# Designing a minibinder against a bacterial four helix bundle protein

The target is a bacterial four helix bundle protein.

Target sequence: MPKITAFEELTCWKEARTLVKKIYSATHESPFSKDFGLRDQIQRASVSVMTNISEGFSRYHRKESVRFFDFSQSSAAEVKSLLYVAEDLGYLSNEKAKELREQATSCQRLVLGLIKHFNKQ

Starting binder sequence: MSPKEKKRAKELVKLLEKLAKKLEKRGELEMARDLRDMAKEGKKGNMDFDEVGFYIAYYPLPKDVVKDYLDFEAQ

The predicted pose of the binder on its target:
């Protein structure tokens, strides 16, 4: 099995990075970009998905890792909820909002795979 | 294992074999072997769904492989 020595190698981290890129791109367009409150909230939540994976990977103790991975998956749920708000306000088309929710769901599912494994050990 | 879980395990075995072939075509022989080993355990009735999910999330798999797994999991 290949050795994983850096969080940048993790599939779940790469998918979270893609989510962050997509969220920042979507929130950069008017009128979404002018709603500073919602924009800032969803951007922070999306970044938290990515950074909490990095934190969890870097911990020596499994229980600490699981705690951060759990924060990551719940941040993905927050992104999904906020995307409904953006969609309802007309900032995102139904198709774009669905695409972004699917990316966030993918992140969530991958991170839950880590949590299940770490909880078994 | 319930009949539904047995059917799901057989489906995952087929998926793992498909993904291993994709990895072999890319020259990712170690990861392909790992997936084939998990498929072999599944054929014996020893499928560990959680270990597969961990493997997909942890190791640096190509995007199309990850997408195929996530599509399977969503069903």
């Amino acid at each position: 099995m290949p050795k994983i020595t850096a969080f940048e190698e993790l599939t779940c981290w790469k998918e979270a990075r893609t989510l962050v890129k997509k969220i920042y791109s979507a929130t950069h367009e008017s009128p979404f970009s002018k709603d500073f409150g919602l924009r800032d909230q969803i951007q922070r939540a999306s970044v938290s998905v990515m950074t909490n994976i990095s934190e969890g990977f870097s911990r020596y103790h499994r229980k600490e890792s699981v705690r951060f991975f759990d924060f990551s998956q719940s941040s993905a749920a927050e992104v999904k909820s906020l995307l409904y708000v953006a969609e309802d306000l007309g900032y995102l088309s139904n198709e774009k909002a669905k695409e972004l929710r699917e990316q966030a769901t993918s992140c969530q599912r991958l991170v839950l795979g880590l949590i299940k494994h770490f909880n078994k050990q | 294992m319930s009949p539904k879980e047995k059917k799901r395990a057989k489906e995952l075995v087929k998926l793992l074999e498909k993904l291993a072939k994709k990895l072999e075509k890319r020259g990712e022989l170690e990861m392909a072997r790992d997936l084939r080993d998990m498929a072999k355990e599944g054929k014996k009735g020893n499928m560990d769904f959680d270990e597969v999910g961990f493997y997909i999330a942890y190791y640096p798999l190509p995007k199309d492989v990850v997408k195929d797994y996530l599509d399977f999991e969503a069903q």

All structures and outcomes described here are computed predictions, and none has been tested in the laboratory.

## Binder helix 3 and the loop that follows

The first candidate makes the changes M31R/F54V/Y58N. In the starting binder, M31 on helix 2 rests on target P2. On helix 3, F54 lies against target L114 and H117, and Y58 against target I4, L10 and F57. Can these changes be regarded as beneficial for engaging the target?

Result: No, they are predicted to be highly detrimental, and no reliable bound arrangement emerges. Removing two aromatic rings from a largely nonpolar surface is a plausible cause, but no single change can be blamed. The starting binder remains the parent sequence, meaning the best design so far, from which the next candidate is made.

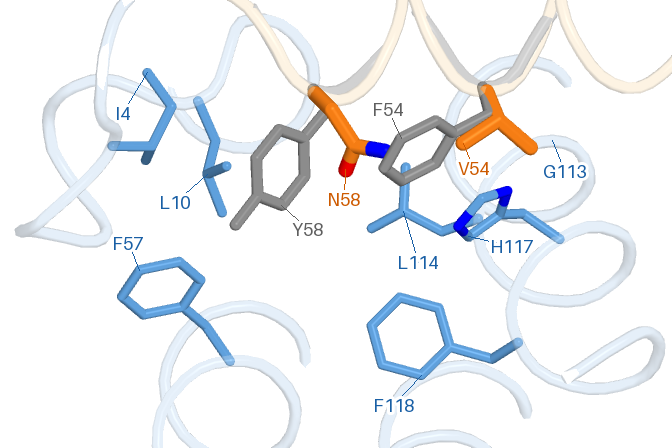
Y58N and F54V are laid onto the parent's pose near target I4, L10, F57, L114 and H117, with old side chains gray, new ones orange and target residues blue. Each close-up shows one of several predicted models, with close polar atoms joined by dashes; the text follows the consensus of the predictions, so the two can differ.

F54N alone puts a small polar amide in place of the ring that meets target L114 and H117. What does it do to binding?

Result: It greatly weakens predicted binding, and the binder can no longer be placed with confidence. Asparagine probably cannot cover the leucine and histidine as a broad, hydrophobic ring does.

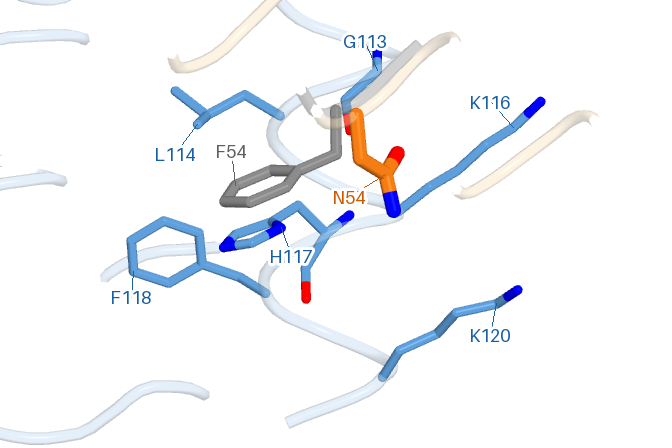
F54N is shown with target G113, L114, H117 and F118.

Binder Y59, in the loop after helix 3, lies against target M1, P2 and I4, while its backbone hydrogen bonds to target T11. Does Y59K reduce affinity for the target?

Result: Yes, predicted affinity drops sharply. K59 keeps the backbone bond but loses the packing. Binder D34 also leaves target M1, although binder A57 and Y58 gain contact with target L114. This suggests that the backbone bond is not enough, and that the side chain must also cover the target's nonpolar N-terminal segment.

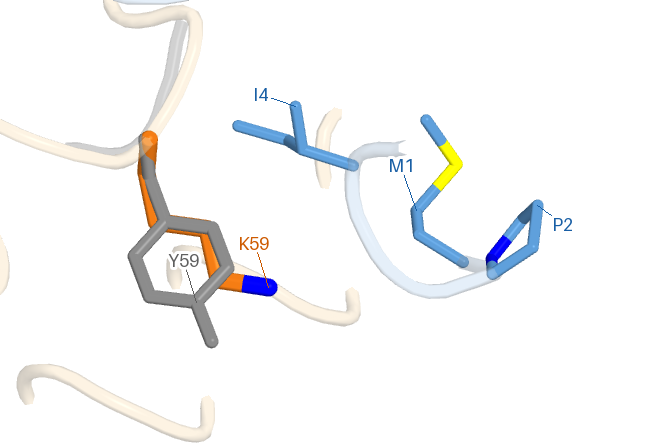
Y59K is shown beside target M1, P2 and I4.

The neighboring binder residue, P60, sits against target I4. Could you help me understand how P60A affects recognition of the target?

Result: Recognition is predicted to suffer badly, with no dependable model of the complex. Proline both supplies a nonpolar ring and restricts the backbone, so alanine may lose the contact and loosen the loop as well.

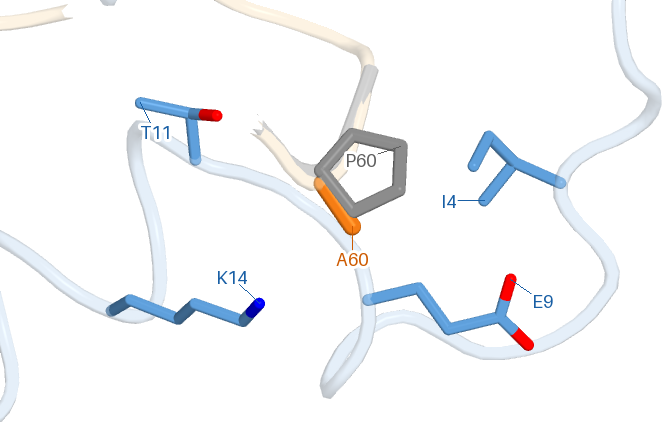
P60A is shown with target I4, E9, T11 and K14.

## Facing the target's C-terminal helix

G53, on binder helix 3, has no side chain and only grazes target G113. What happens to affinity when G53L is introduced?

Result: Predicted affinity rises. L53 settles against target L110 and G113, probably filling the space left where two glycines face each other. Binder D50 gains a salt bridge to target K116, while binder D48 loses its bridge to target K120 and binder E73 its packing against target R109. G53L is carried into the parent sequence.

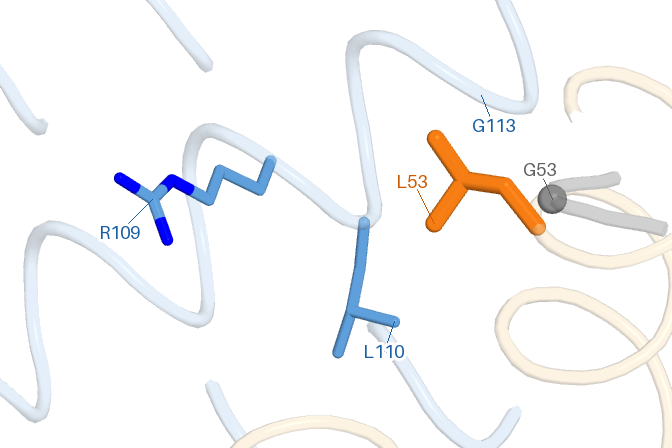
G53L is shown opposite target R109, L110 and G113.

L53V shortens the new leucine, which touches target L110 and G113. Does binding survive this change intact?

Result: Yes, predicted binding is about the same. V53 retains only the contact with target G113, but binder I56 now meets target L110. Binder E30 loses touch with target P2. A smaller hydrophobic group over the target glycine seems sufficient, perhaps with help from I56. The parent sequence keeps leucine.

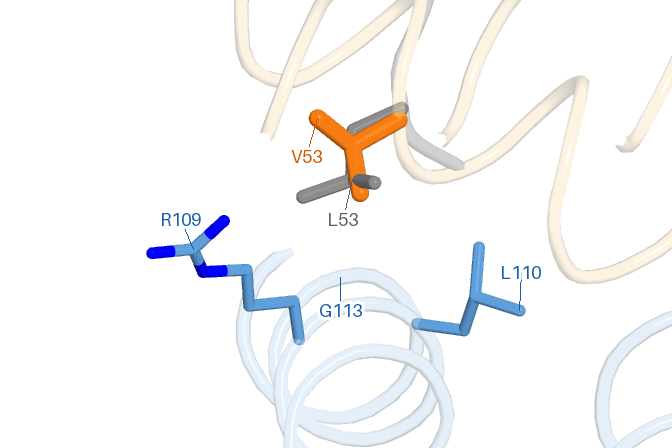
L53V is shown with target R109, L110 and G113.

E51, also on binder helix 3, makes no lasting contact with the target in this parent sequence. Can E51A be regarded as beneficial?

Result: No, it is predicted to be inconsequential. Alanine makes no lasting contact either, so there is apparently little to gain or lose at this stage. E51 stays.

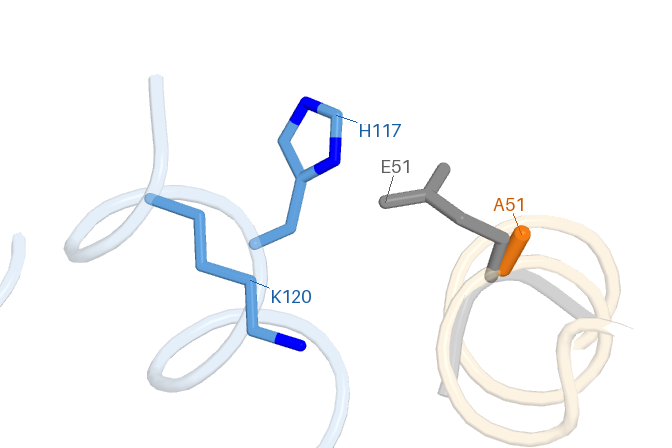
E51A is shown near target H117 and K120.

The next candidate is F54L/Y59M/E73Q. Binder F54 covers target L114 and H117. Binder Y59 covers target M1, P2 and I4 and bonds through its backbone to target T11. E73, on binder helix 4, just brushes target R109. What do these changes do to binding?

Result: They severely weaken predicted binding, leaving the binder's placement uncertain. Leucine and methionine are both hydrophobic, so ring shape may matter beyond greasiness alone, though the three effects cannot be separated.

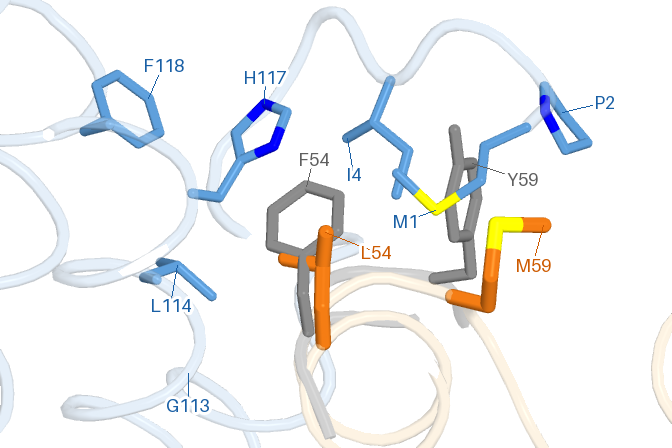
Y59M and F54L are shown with target M1, P2, I4, L114 and H117.

A57, on binder helix 3, touches target L110, and its backbone hydrogen bonds to the backbone of target T11 and C12. Does A57Q reduce affinity?

Result: Yes, computed affinity decreases greatly. Yet Q57 lies against target T11, C12, L110 and L114 and hydrogen bonds to the backbone of C12 and L110. Binder D48 regains its bridge to target K120. Binder Y58 gains target L114 and trades its packing against target I4 for a backbone bond, while binder E30 and Y55 lose contacts with target M1.

The original backbone pairing at position 57 is gone, so the larger side chain probably disrupts a close fit that the new contacts cannot replace.

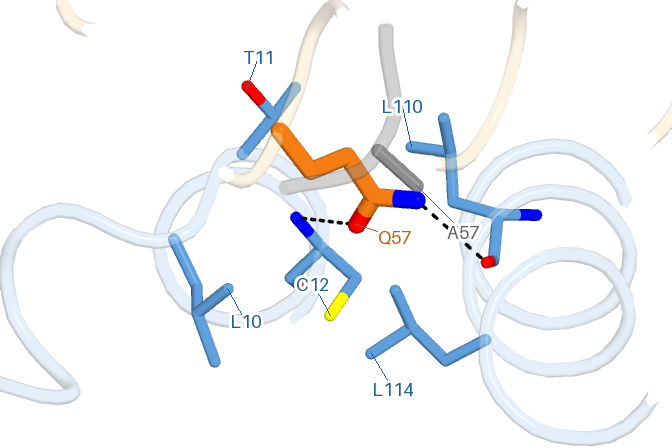
A57Q is shown among target L10, T11, C12, L110 and L114.

## The binder's flanking helices

E24, on binder helix 1, has no persistent contact with the target. How does E24A affect recognition?

Result: Predicted recognition is essentially the same. A24 does not engage the target either, as expected for a position away from the interface, and the change is not kept.

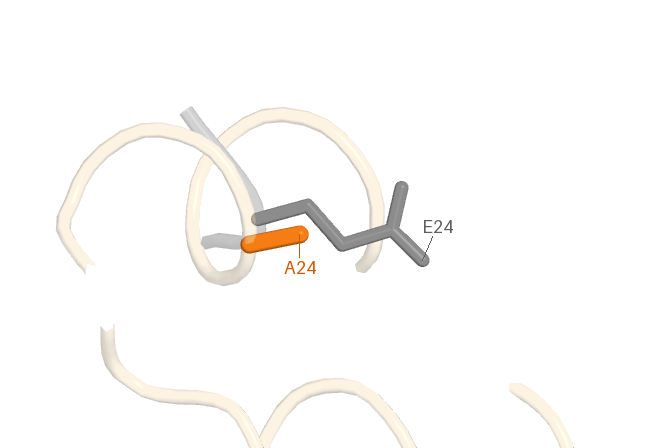
E24A is shown with no target residue close enough to be drawn.

I56F/L61I/A74R alters three parts of the binder. I56 on helix 3 skims target T11 and L110, the backbone of loop residue L61 hydrogen bonds to target T11, and A74 on helix 4 scarcely reaches target R109. What happens to affinity when these changes are introduced?

Result: Predicted affinity rises. R74 lies against target E102 and hydrogen bonds to target S106, while F56 and I61 behave much like the residues they replace. Binder E73 gains a salt bridge to target R109, and binder E30 loses contact with target P2. The long arginine may help by extending the interface onto a polar patch, but it is not tested alone. All three changes join G53L in the parent sequence.

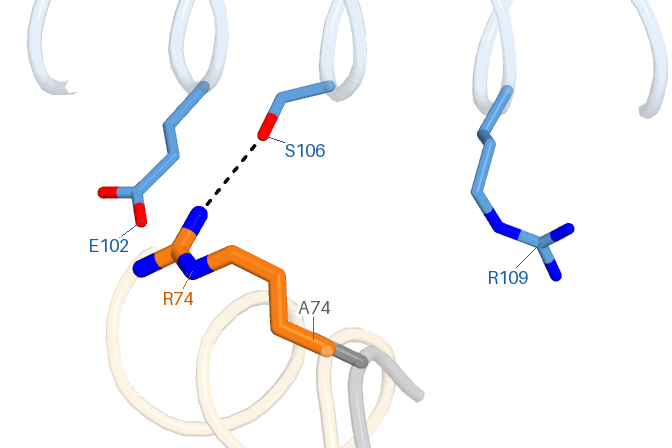
A74R is shown with target E102, S106 and R109.

## The aromatic center and its rim

Binder F54 now contacts target G113, L114 and H117. Binder Y58 contacts target I4, L10, F57 and L114, and binder P60 rests on target I4. Does binding survive F54W/Y58I/P60E intact?

Result: No, predicted binding weakens drastically, and no convincing complex forms. Tryptophan may be too bulky, isoleucine too short, or glutamate too polar and flexible for the loop. Any of these could account for the loss.

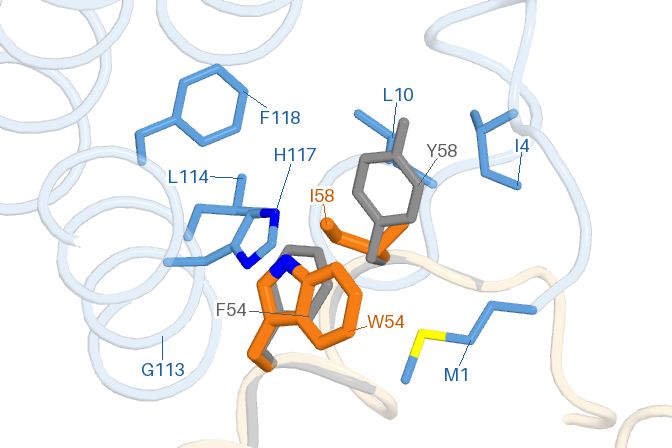
Y58I and F54W are shown with target I4, L10, L114 and H117.

L53I/Y55T/Y58D falls entirely within binder helix 3. L53 meets target R109, L110 and G113, Y55 meets target M1, and Y58 sits among target I4, L10, F57 and L114. Can these changes be regarded as beneficial?

Result: No, they are predicted to be very detrimental, and the binder finds no well-defined position. A charged aspartate in the hydrophobic site of Y58 is a likely contributor, although the two new beta-branched residues could also disturb the helix.

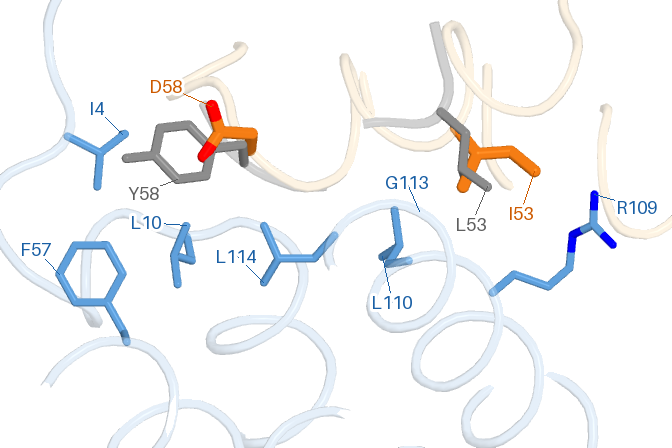
Y58D and L53I are shown with target I4, L10, F57, L110 and G113.

In the current parent sequence, E51 hydrogen bonds to target H117 and forms a salt bridge with target K120. Binder Y59 covers target M1 and I4 and has its backbone bond to target T11, while binder E73 pairs with target R109. What does E51D/Y59V/E73F do to binding?

Result: It weakens predicted binding. D51 keeps the salt bridge but loses target H117. V59 keeps the backbone bond and touches target M1 and P2, but not I4. F73 leans on target R109 without a charge to pair with it. New contacts from binder E30 to target P2, and from binder D34 and F54 to target M1, apparently do not compensate. Each change gives up an interaction, so the cost may be shared.

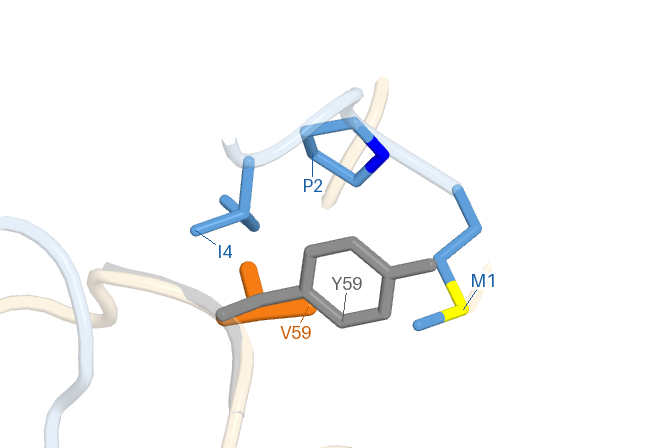
Y59V is shown beside target M1, P2 and I4.

D50, on binder helix 3, lies against target K116 and forms a salt bridge with it. Binder F54 covers target G113, L114 and H117, and the backbone of binder I61 bonds to target T11. Does D50Q/F54T/I61Y reduce affinity?

Result: Yes, modelled affinity falls steeply, with no trustworthy bound structure. Losing the F54 ring could be enough, given the outcome of F54N, but the missing charge and the bulkier loop residue may add to the damage.

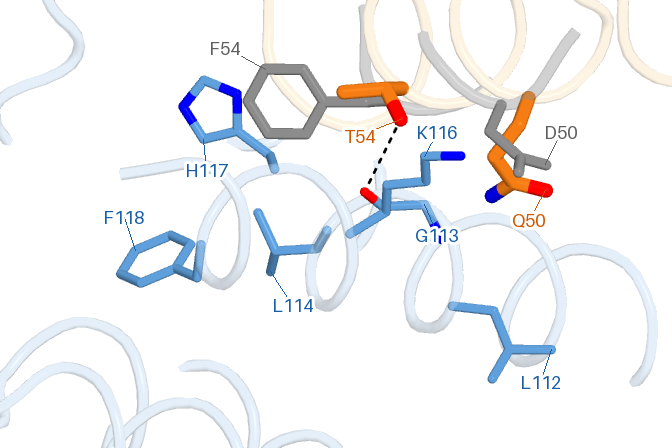
F54T and D50Q are shown with target G113, L114, K116 and H117.

E30, on binder helix 2, rests against target M1. Could you explain the effect of E30D on recognition?

Result: Recognition looks essentially unchanged in the prediction. The shorter D30 only brushes target M1 and P2, which suggests that this rim contact contributes little. The parent sequence keeps E30.

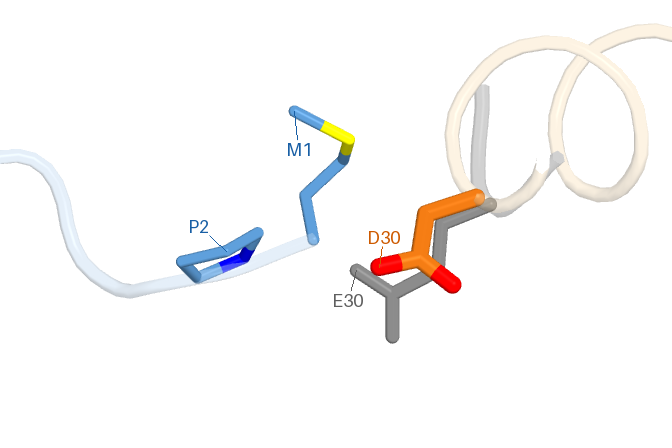
E30D is shown near target M1 and P2.

F54H/F56S/E73W replaces the binder ring that covers target G113, L114 and H117, a second ring that lightly touches target T11 and L110, and the glutamate paired with target R109. What happens to affinity?

Result: Predicted affinity falls a long way, and the binder cannot be positioned reliably. Histidine is aromatic but smaller and more polar than phenylalanine, so it may suit this site poorly. Its effect cannot be separated from those of the other two changes.

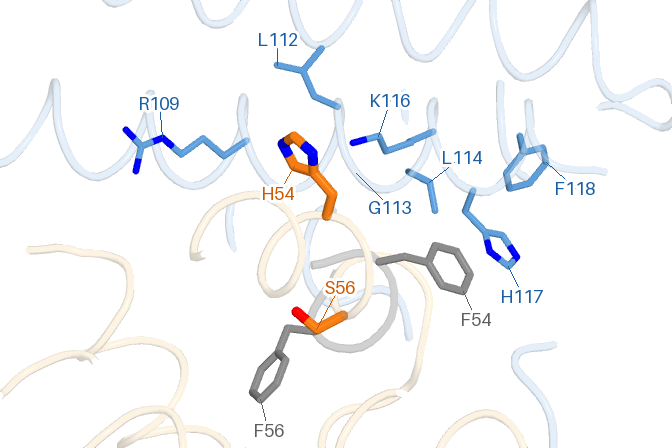
F54H and F56S are shown with target R109, G113, L114 and H117.

## The interface as a whole

The best design carries G53L/I56F/L61I/A74R. It is predicted to bind far better than the starting binder, and its interface is modelled with confidence.

Final binder sequence: MSPKEKKRAKELVKLLEKLAKKLEKRGELEMARDLRDMAKEGKKGNMDFDEVLFYFAYYPIPKDVVKDYLDFERQ

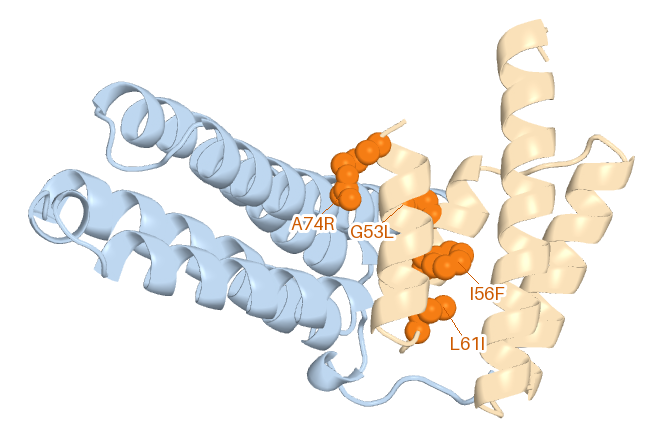
The whole final complex is shown with the target pale blue, the binder pale orange and the side chains that differ from the start as orange spheres.

What does this target want from a binder? The predictions favor a closely fitted hydrophobic center on helix 3 and the following loop. Binder F54 covers target L114 and H117, while binder Y59 and P60 hold the target's N-terminal segment. Small A57 allows backbone pairing with target T11 and C12. Single changes support the importance of each of these four binder residues. Binder Y58, among target I4, L10, F57 and L114, also looks central, although it is only ever changed in combination.

At binder position 53, the predictions favor a hydrophobic side chain over target G113, with leucine and valine doing about equally well. Around the center, the best design sets acidic D48, D50, E51 and E73 against the target's basic K116, K120 and R109. Its R74 reaches target E102 and S106, though the predicted benefit is shown only together with F56 and I61. Binder positions 24 and 30 tolerate the changes tried, as does position 51 in an earlier parent sequence.

The predictions argue against replacing the central aromatic rings, putting polar or charged groups in their sites, removing the loop proline, or crowding position 57, even when a larger side chain there offers new contacts.